# Reading an antibody interface with a sulfur carrier protein

A phenylalanine offers its aromatic ring from a strand of the target, the sulfur carrier subunit of bacterial molybdopterin synthase. The same site takes in a short helix, a loop bearing two glutamates and a glycine-tipped tail.

Target sequence: MKIKLLGFGIVREIFGNQSIEIDVDEGLTVSGLRGVLETKYPKMMSLKSYMIALDEEYADENQEISNLHEIAVIPPVSGG

Starting antibody Fv: VH: QVQLQESGPGLVKPSETLSLTCTVSGFSLTSYDLHWVRQAPGKGLEWLGVIERTGTIYYNTPFTSRLTISVDTSKNQFSLKLSSVTAADTAVYYCARQGPTFNVHWGQGTLVTVSS VL: EIVLTQSPDFQSVTPKEKVTITCRASQSVGYDLHWYQQKPDQSPKLLIKHAAYLESGIPSRFSGSGSGTDFTLTINSLEAEDAATYYCQQDYTTPWTFGQGTKLEIK

In silico complex, binder last:
């Protein structure tokens, strides 16, 4: 299935675009998506604790991803 | 659907405590950051404080001695208390919910007038 | 605290013209700069989040740009309904801070 990812902050720069599209296996979990992202974009591994949100909610690591989700990749908070 | 509604007395006497409640529906209070913001008539927006989804509270510096933010999950409410009010505290008070991509939802606001 | 300074404070503009409002932060906020529209007796309405992401339901004539300390809100082909006060706001760190506002009027 083809999914669209929105990059925020430094992730937007790592993607080279505001969003990217990637092909993934059906049934992929959030934790599996981290693996796919870190393989495709090795600079993601330099972010200690980036977050994934599905449909504007923080996602659980075992949650399945669908091509209907709005998927956000959010870098760790700086400052504050 | 996500809703936030401010409630409280519209009139408060000087030196007393202003107490407001934000009643929420359509989301869990403990999953989002919860903010209070005010706007004096004809003026700009002023941030008062936040209770983060982790339970950590930050107050804006001018209010640290007078402001208390609290949550009551059993009632789906979070609250503001501002002690020792003066006419300068007259404002529309807003509650707001902040999500992970800055998906913010505002209440409609409630006017509080501080007057004798 | 991070001070946001908007320019201009006030602008009277003709319909269909391009309007540019700037916001300068006293220190870098990365991309954590948001734009609101507020009409009299209404709550602030989010237009643009994270410098450039158009909020759902907002007309495409609104756009945002910038990063770090210098940000711009642009309205291409101004409509009469765009008469309002516009605020920038940062959430890079607490406290949230807002610009002083830019009031747009239609000629």

Numbering runs sequentially along each chain, including the antibody's heavy (VH) and light (VL) domains. All structures and binding outcomes here are computed, with none measured experimentally.

At the start, that phenylalanine, target F8, lies against VH T101, VL H50 and VL Y53. VH P100 rests on target A53, E56, E57 and Y58, while VL Y31 hydrogen-bonds to target E13 in the helix.

## Step 1: VH P100->Y / VH T101->L

What happens when two neighbours in CDR-H3 grow larger?

Predicted binding is weaker, so the starting design stays. The variant has no reliable pose from which to read contacts. Tyrosine and leucine may be too bulky for the spaces that proline and threonine fill against the target's acidic loop and F8.

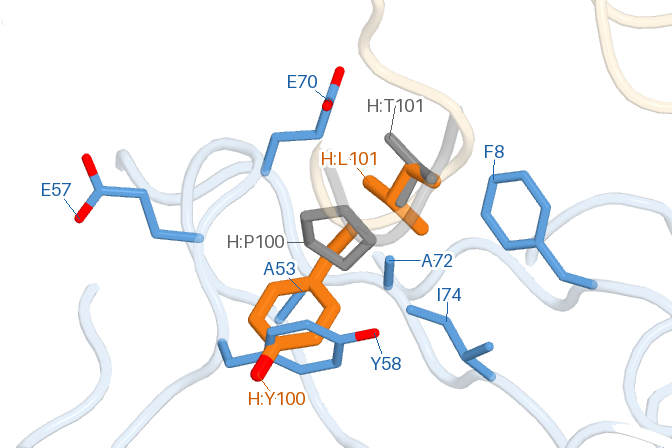
VH P100->Y / VH T101->L, laid onto the earlier pose beside target F8, A53, E57 and Y58, with old side chains gray, new ones orange and target residues blue. Each close-up shows one of several predicted models, with close polar atoms joined by dashes; only those that persist from model to model count as bonds in the text.

## Step 2: VH T101->I / VL T94->N

How does isoleucine in CDR-H3 fare alongside asparagine in CDR-L3?

The pair is predicted to impair binding and is dropped. VH T101 lay against target F8 and VL T94 only grazed target G80, but their replacements cannot be placed with confidence. Isoleucine keeps threonine's branching while adding bulk and losing the hydroxyl.

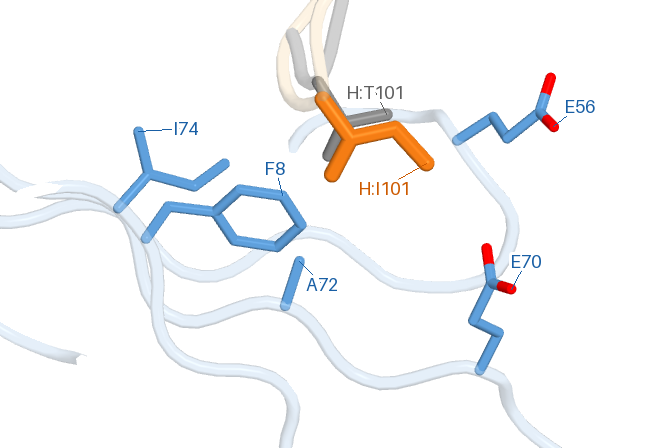
VH T101->I near target F8, E56 and I74.

## Step 3: VH T101->M / VL Y92->F

What about a flexible methionine, with a hydroxyl removed from CDR-L3?

The modelled interface deteriorates, leaving the start in place. VL Y92 had only brushed target S78, so disturbed packing between VH position 101 and target F8 is a plausible cause, though the pose is too uncertain to tell.

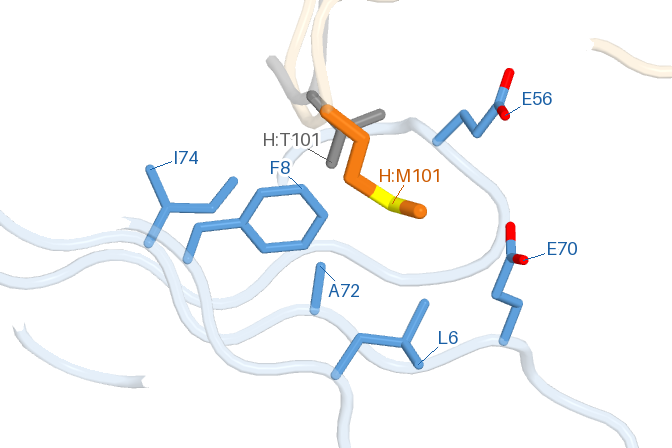
VH T101->M beside target L6, F8 and I74.

## Step 4: VH Y32->F / VH T101->M

Does methionine behave differently when paired with phenylalanine in CDR-H1?

Predicted binding is again weaker, and the start is retained. VH Y32 had little contact with target E56 and E57, and no dependable new pose emerges. Every variant so far replaces VH T101 with a larger hydrophobic residue, suggesting limited room, although none tests that mutation alone.

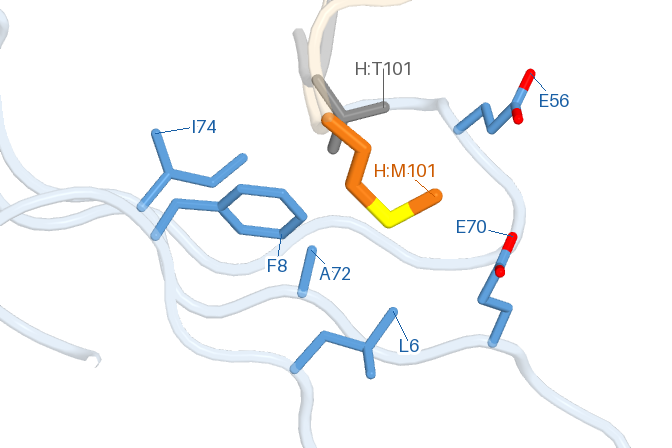
VH T101->M with target F8, E70, A72 and I74.

## Step 5: VL K49->R / VL A52->S

What follows from a framework arginine and a serine in CDR-L2?

The modelled interface improves, making this the best design so far. The old residues scarcely reached target E56 and R12. Now VL R49 forms salt bridges with target E56 and E70, and the VL S52 hydroxyl hydrogen-bonds to target R12 and Q18. These polar links may together outweigh the lost hydrogen bond from VH N103 to target E56.

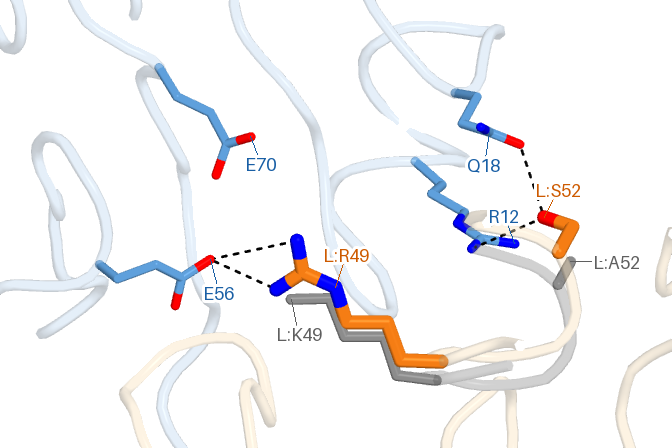
VL K49->R / VL A52->S with target R12, Q18, E56 and E70.

## Step 6: VH Y32->N / VL T94->G

Do smaller residues in CDR-H1 and CDR-L3 make a difference?

Predicted binding is essentially unchanged, and the step 5 design stays. VH N32 gives up tyrosine's hydrogen bond to the target E56 backbone and merely grazes target E57. VL G94 loses threonine's packing against target G80. New contact between VH T101 and target E56 may compensate.

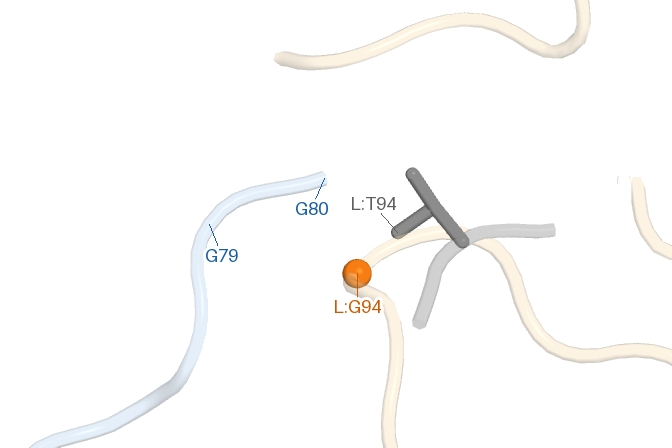
VL T94->G beside target G79 and G80.

## Step 7: VH E52->R

What does reversing a charge in CDR-H2 do?

This mutation is predicted to boost binding and is carried forward. Both side chains hydrogen-bond to the backbone of target G80, so that bond does not explain the gain. Because G80 ends the target chain, a positive residue may suit its carboxylate better. Elsewhere, VH R97 and VH H105 engage target E56 as VL R49 releases it.

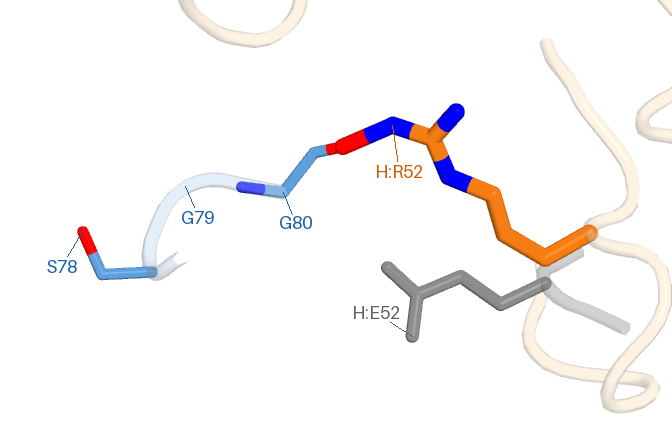
VH E52->R near target S78, G79 and G80.

## Step 8: VL D32->N / VL R49->K

How does neutralizing a CDR-L1 aspartate combine with restoring the framework lysine?

Predicted binding is stronger, and both mutations are kept. The salt bridge from VL position 49 moves from target E70 to E56. VL N32 lightly touches target V77, where aspartate had no steady contact, and VH N103 gains a hydrogen bond to the target E56 backbone. Removing a charge near a hydrophobic valine may help, but the two contributions cannot be separated.

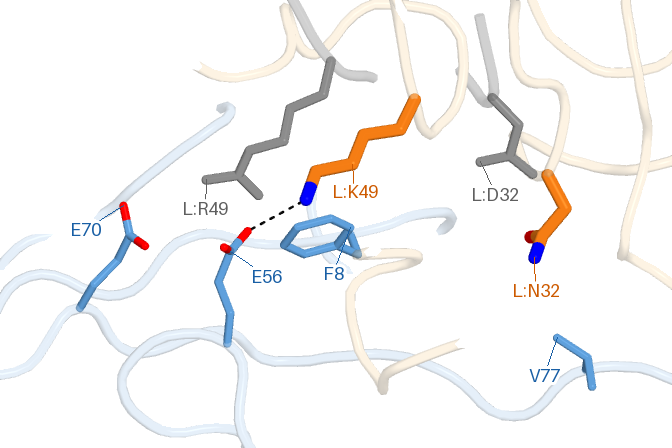
VL D32->N / VL R49->K with target F8, E56, E70 and V77.

## Step 9: VH Y32->F / VL D91->S

What if CDR-H1 loses a hydroxyl and CDR-L3 a negative charge?

Together they are predicted to improve binding, giving a new best design so far. VH F32 lies against target E57 instead of hydrogen-bonding to it. VL S91, like the aspartate before it, just brushes target V77. The contacts explain little, although serine may be easier than aspartate to shield from water.

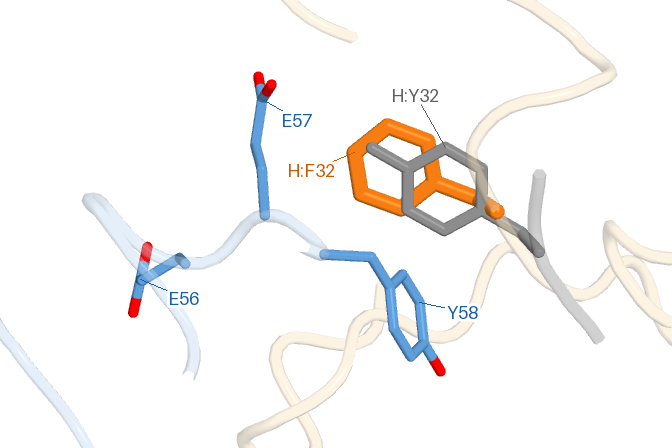
VH Y32->F beside target E56, E57 and Y58.

## Step 10: VL S52->T / VL S91->G

How does the design respond when two serines become threonine and glycine?

The modelled interface deteriorates, so both serines stay. VL T52 keeps the hydrogen bond to target R12 and adds one to Q18, while VL G91 loses its slight contact with target V77. Neighbouring VL Y92 loses its packing against that valine and its backbone hydrogen bond with target S78, perhaps because glycine loosens CDR-L3.

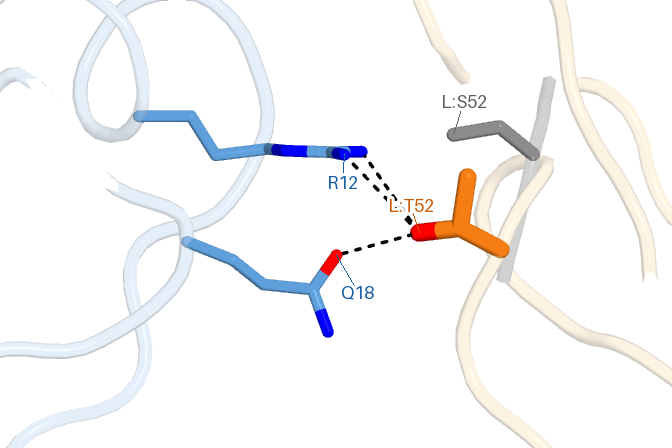
VL S52->T with target R12 and Q18.

## Step 11: VH F32->Y / VL K49->Y

What comes of placing tyrosine in both CDR-H1 and the VL framework?

Predicted binding is much weaker, and neither mutation is kept. VH Y32 hydrogen-bonds to target E57 and the E56 backbone, while VL Y49 trades lysine's salt bridge with target E56 for contact with target F8. Earlier leading designs tolerated VH Y32, so the lost positive charge is the likelier cause.

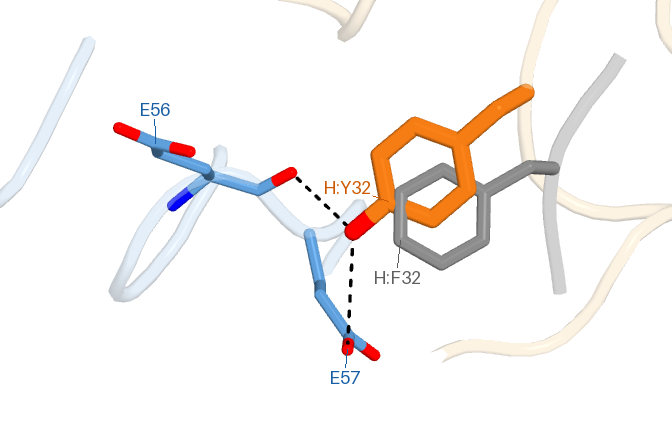
VH F32->Y next to target E56 and E57.

## Step 12: VH N103->S

What is the effect of a shorter polar side chain in CDR-H3?

This single mutation is predicted to diminish binding sharply and is set aside. Serine still touches target E56 but lacks asparagine's hydrogen bond to its backbone, probably for want of reach. VL Y92 also loses contacts with the target's tail, and a new bond from VH T101 to target E56 apparently cannot compensate.

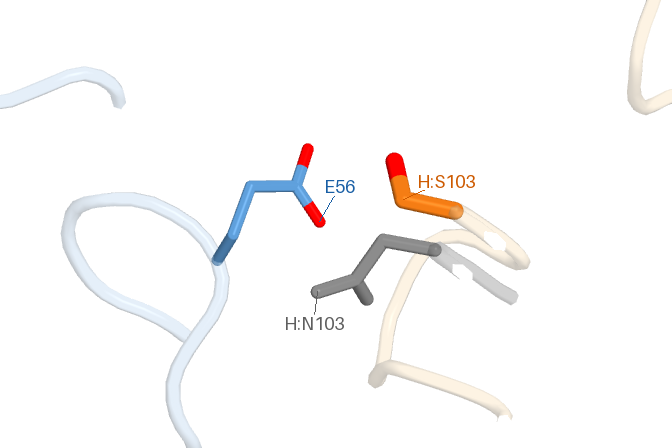
VH N103->S beside target E56.

## Step 13: VH R52->N / VL Y31->R

What happens when CDR-H2 gives up an arginine and CDR-L1 receives one?

The modelled interface deteriorates greatly, and the step 9 design stays. VH N52 loses a faint contact with target G80. VL Y31 had rested on target G9 and hydrogen-bonded to target E13, whereas VL R31 sits near target R12, where like charges probably repel. The salt bridge from VL K49 to target E56 also disappears.

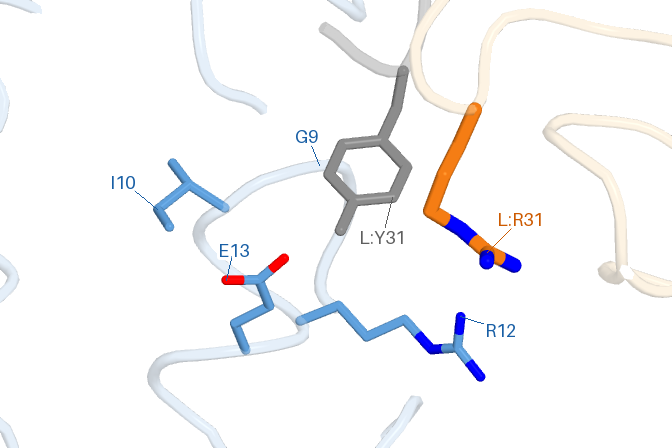
VL Y31->R with target G9, I10, R12 and E13.

## Step 14: VH R53->M / VH Y58->T

How do methionine and threonine fare in CDR-H2?

They are predicted to impair binding severely and are dropped. VH M53 lies against target Y58, as arginine did, but VH T58 loses the tyrosine's contact with target G80. Either the missing ring or the missing positive charge could be responsible.

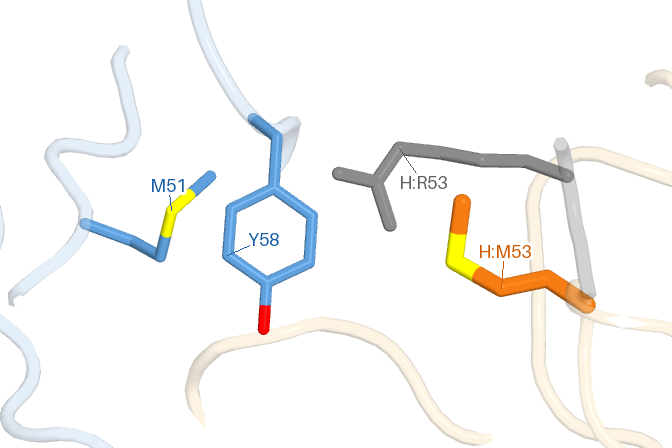
VH R53->M near target M51 and Y58.

## Step 15: VL Y31->F / VL Y53->L

What if tyrosines in CDR-L1 and CDR-L2 become purely hydrophobic residues?

Predicted binding is far weaker, so both tyrosines remain. VL F31 touches target R12 and E13 but cannot hydrogen-bond to the glutamate. VL L53 still meets target F8 and Q18, yet loses contact with target L6 and R12 and the bond to the G7 backbone. The hydroxyls probably matter, though neither is tested alone.

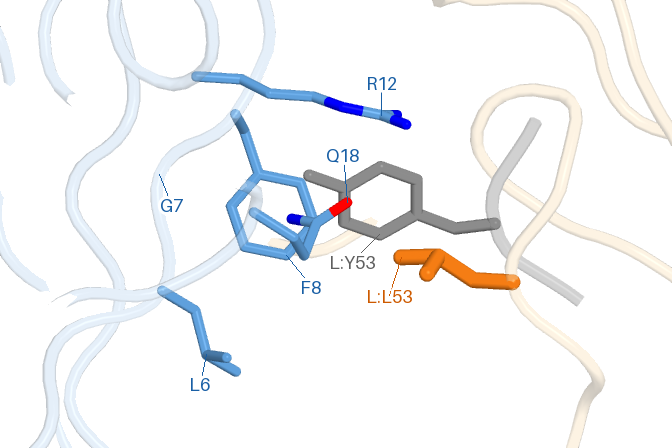
VL Y53->L among target L6, G7, F8, R12 and Q18.

## The best design overall

The step 9 design ranks highest, with a confidently modelled interface and much stronger predicted binding than the start. It carries VH Y32->F / VH E52->R / VL D32->N / VL A52->S / VL D91->S.

Final sequence: VH: QVQLQESGPGLVKPSETLSLTCTVSGFSLTSFDLHWVRQAPGKGLEWLGVIRRTGTIYYNTPFTSRLTISVDTSKNQFSLKLSSVTAADTAVYYCARQGPTFNVHWGQGTLVTVSS VL: EIVLTQSPDFQSVTPKEKVTITCRASQSVGYNLHWYQQKPDQSPKLLIKHASYLESGIPSRFSGSGSGTDFTLTINSLEAEDAATYYCQQSYTTPWTFGQGTKLEIK

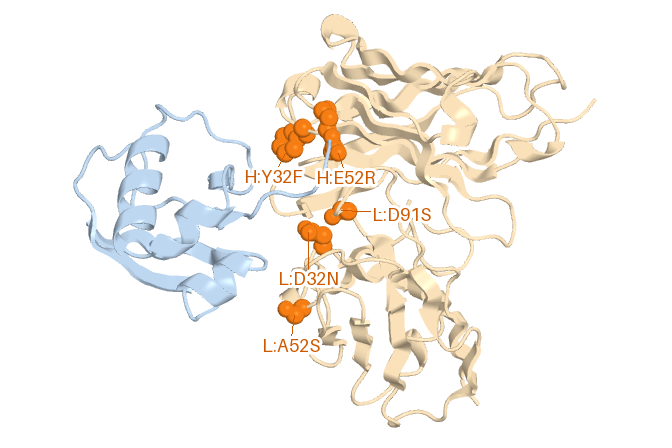
The whole final complex, with the target pale blue, the binder pale orange and side chains that differ from the start as orange spheres.

## What this target wants from a binder

Around target F8, the predictions favor a compact threonine at VH 101 with the rings of VL H50 and VL Y53. Hydroxyl-bearing residues suit the surroundings: VL Y53, S52 and Y31 bond to the target's G7 backbone, R12 and E13, respectively.

At the acidic loop, they favor a positive residue at VL 49, asparagine at VH 103 to reach the target E56 backbone, and packing from VH P100, F32 and R53. Along the target's tail, they favor tyrosines at VH 58 and VL 92, arginine over glutamate at VH 52 and, less certainly, neutral polar residues at VL 32 and 91.

The predictions argue against shortening VH N103 to serine. On the evidence of paired mutations, they also disfavor larger hydrophobic residues at VH 101, arginine at VL 31, tyrosine at VL 49, glycine at VL 91 and replacing the interface tyrosines.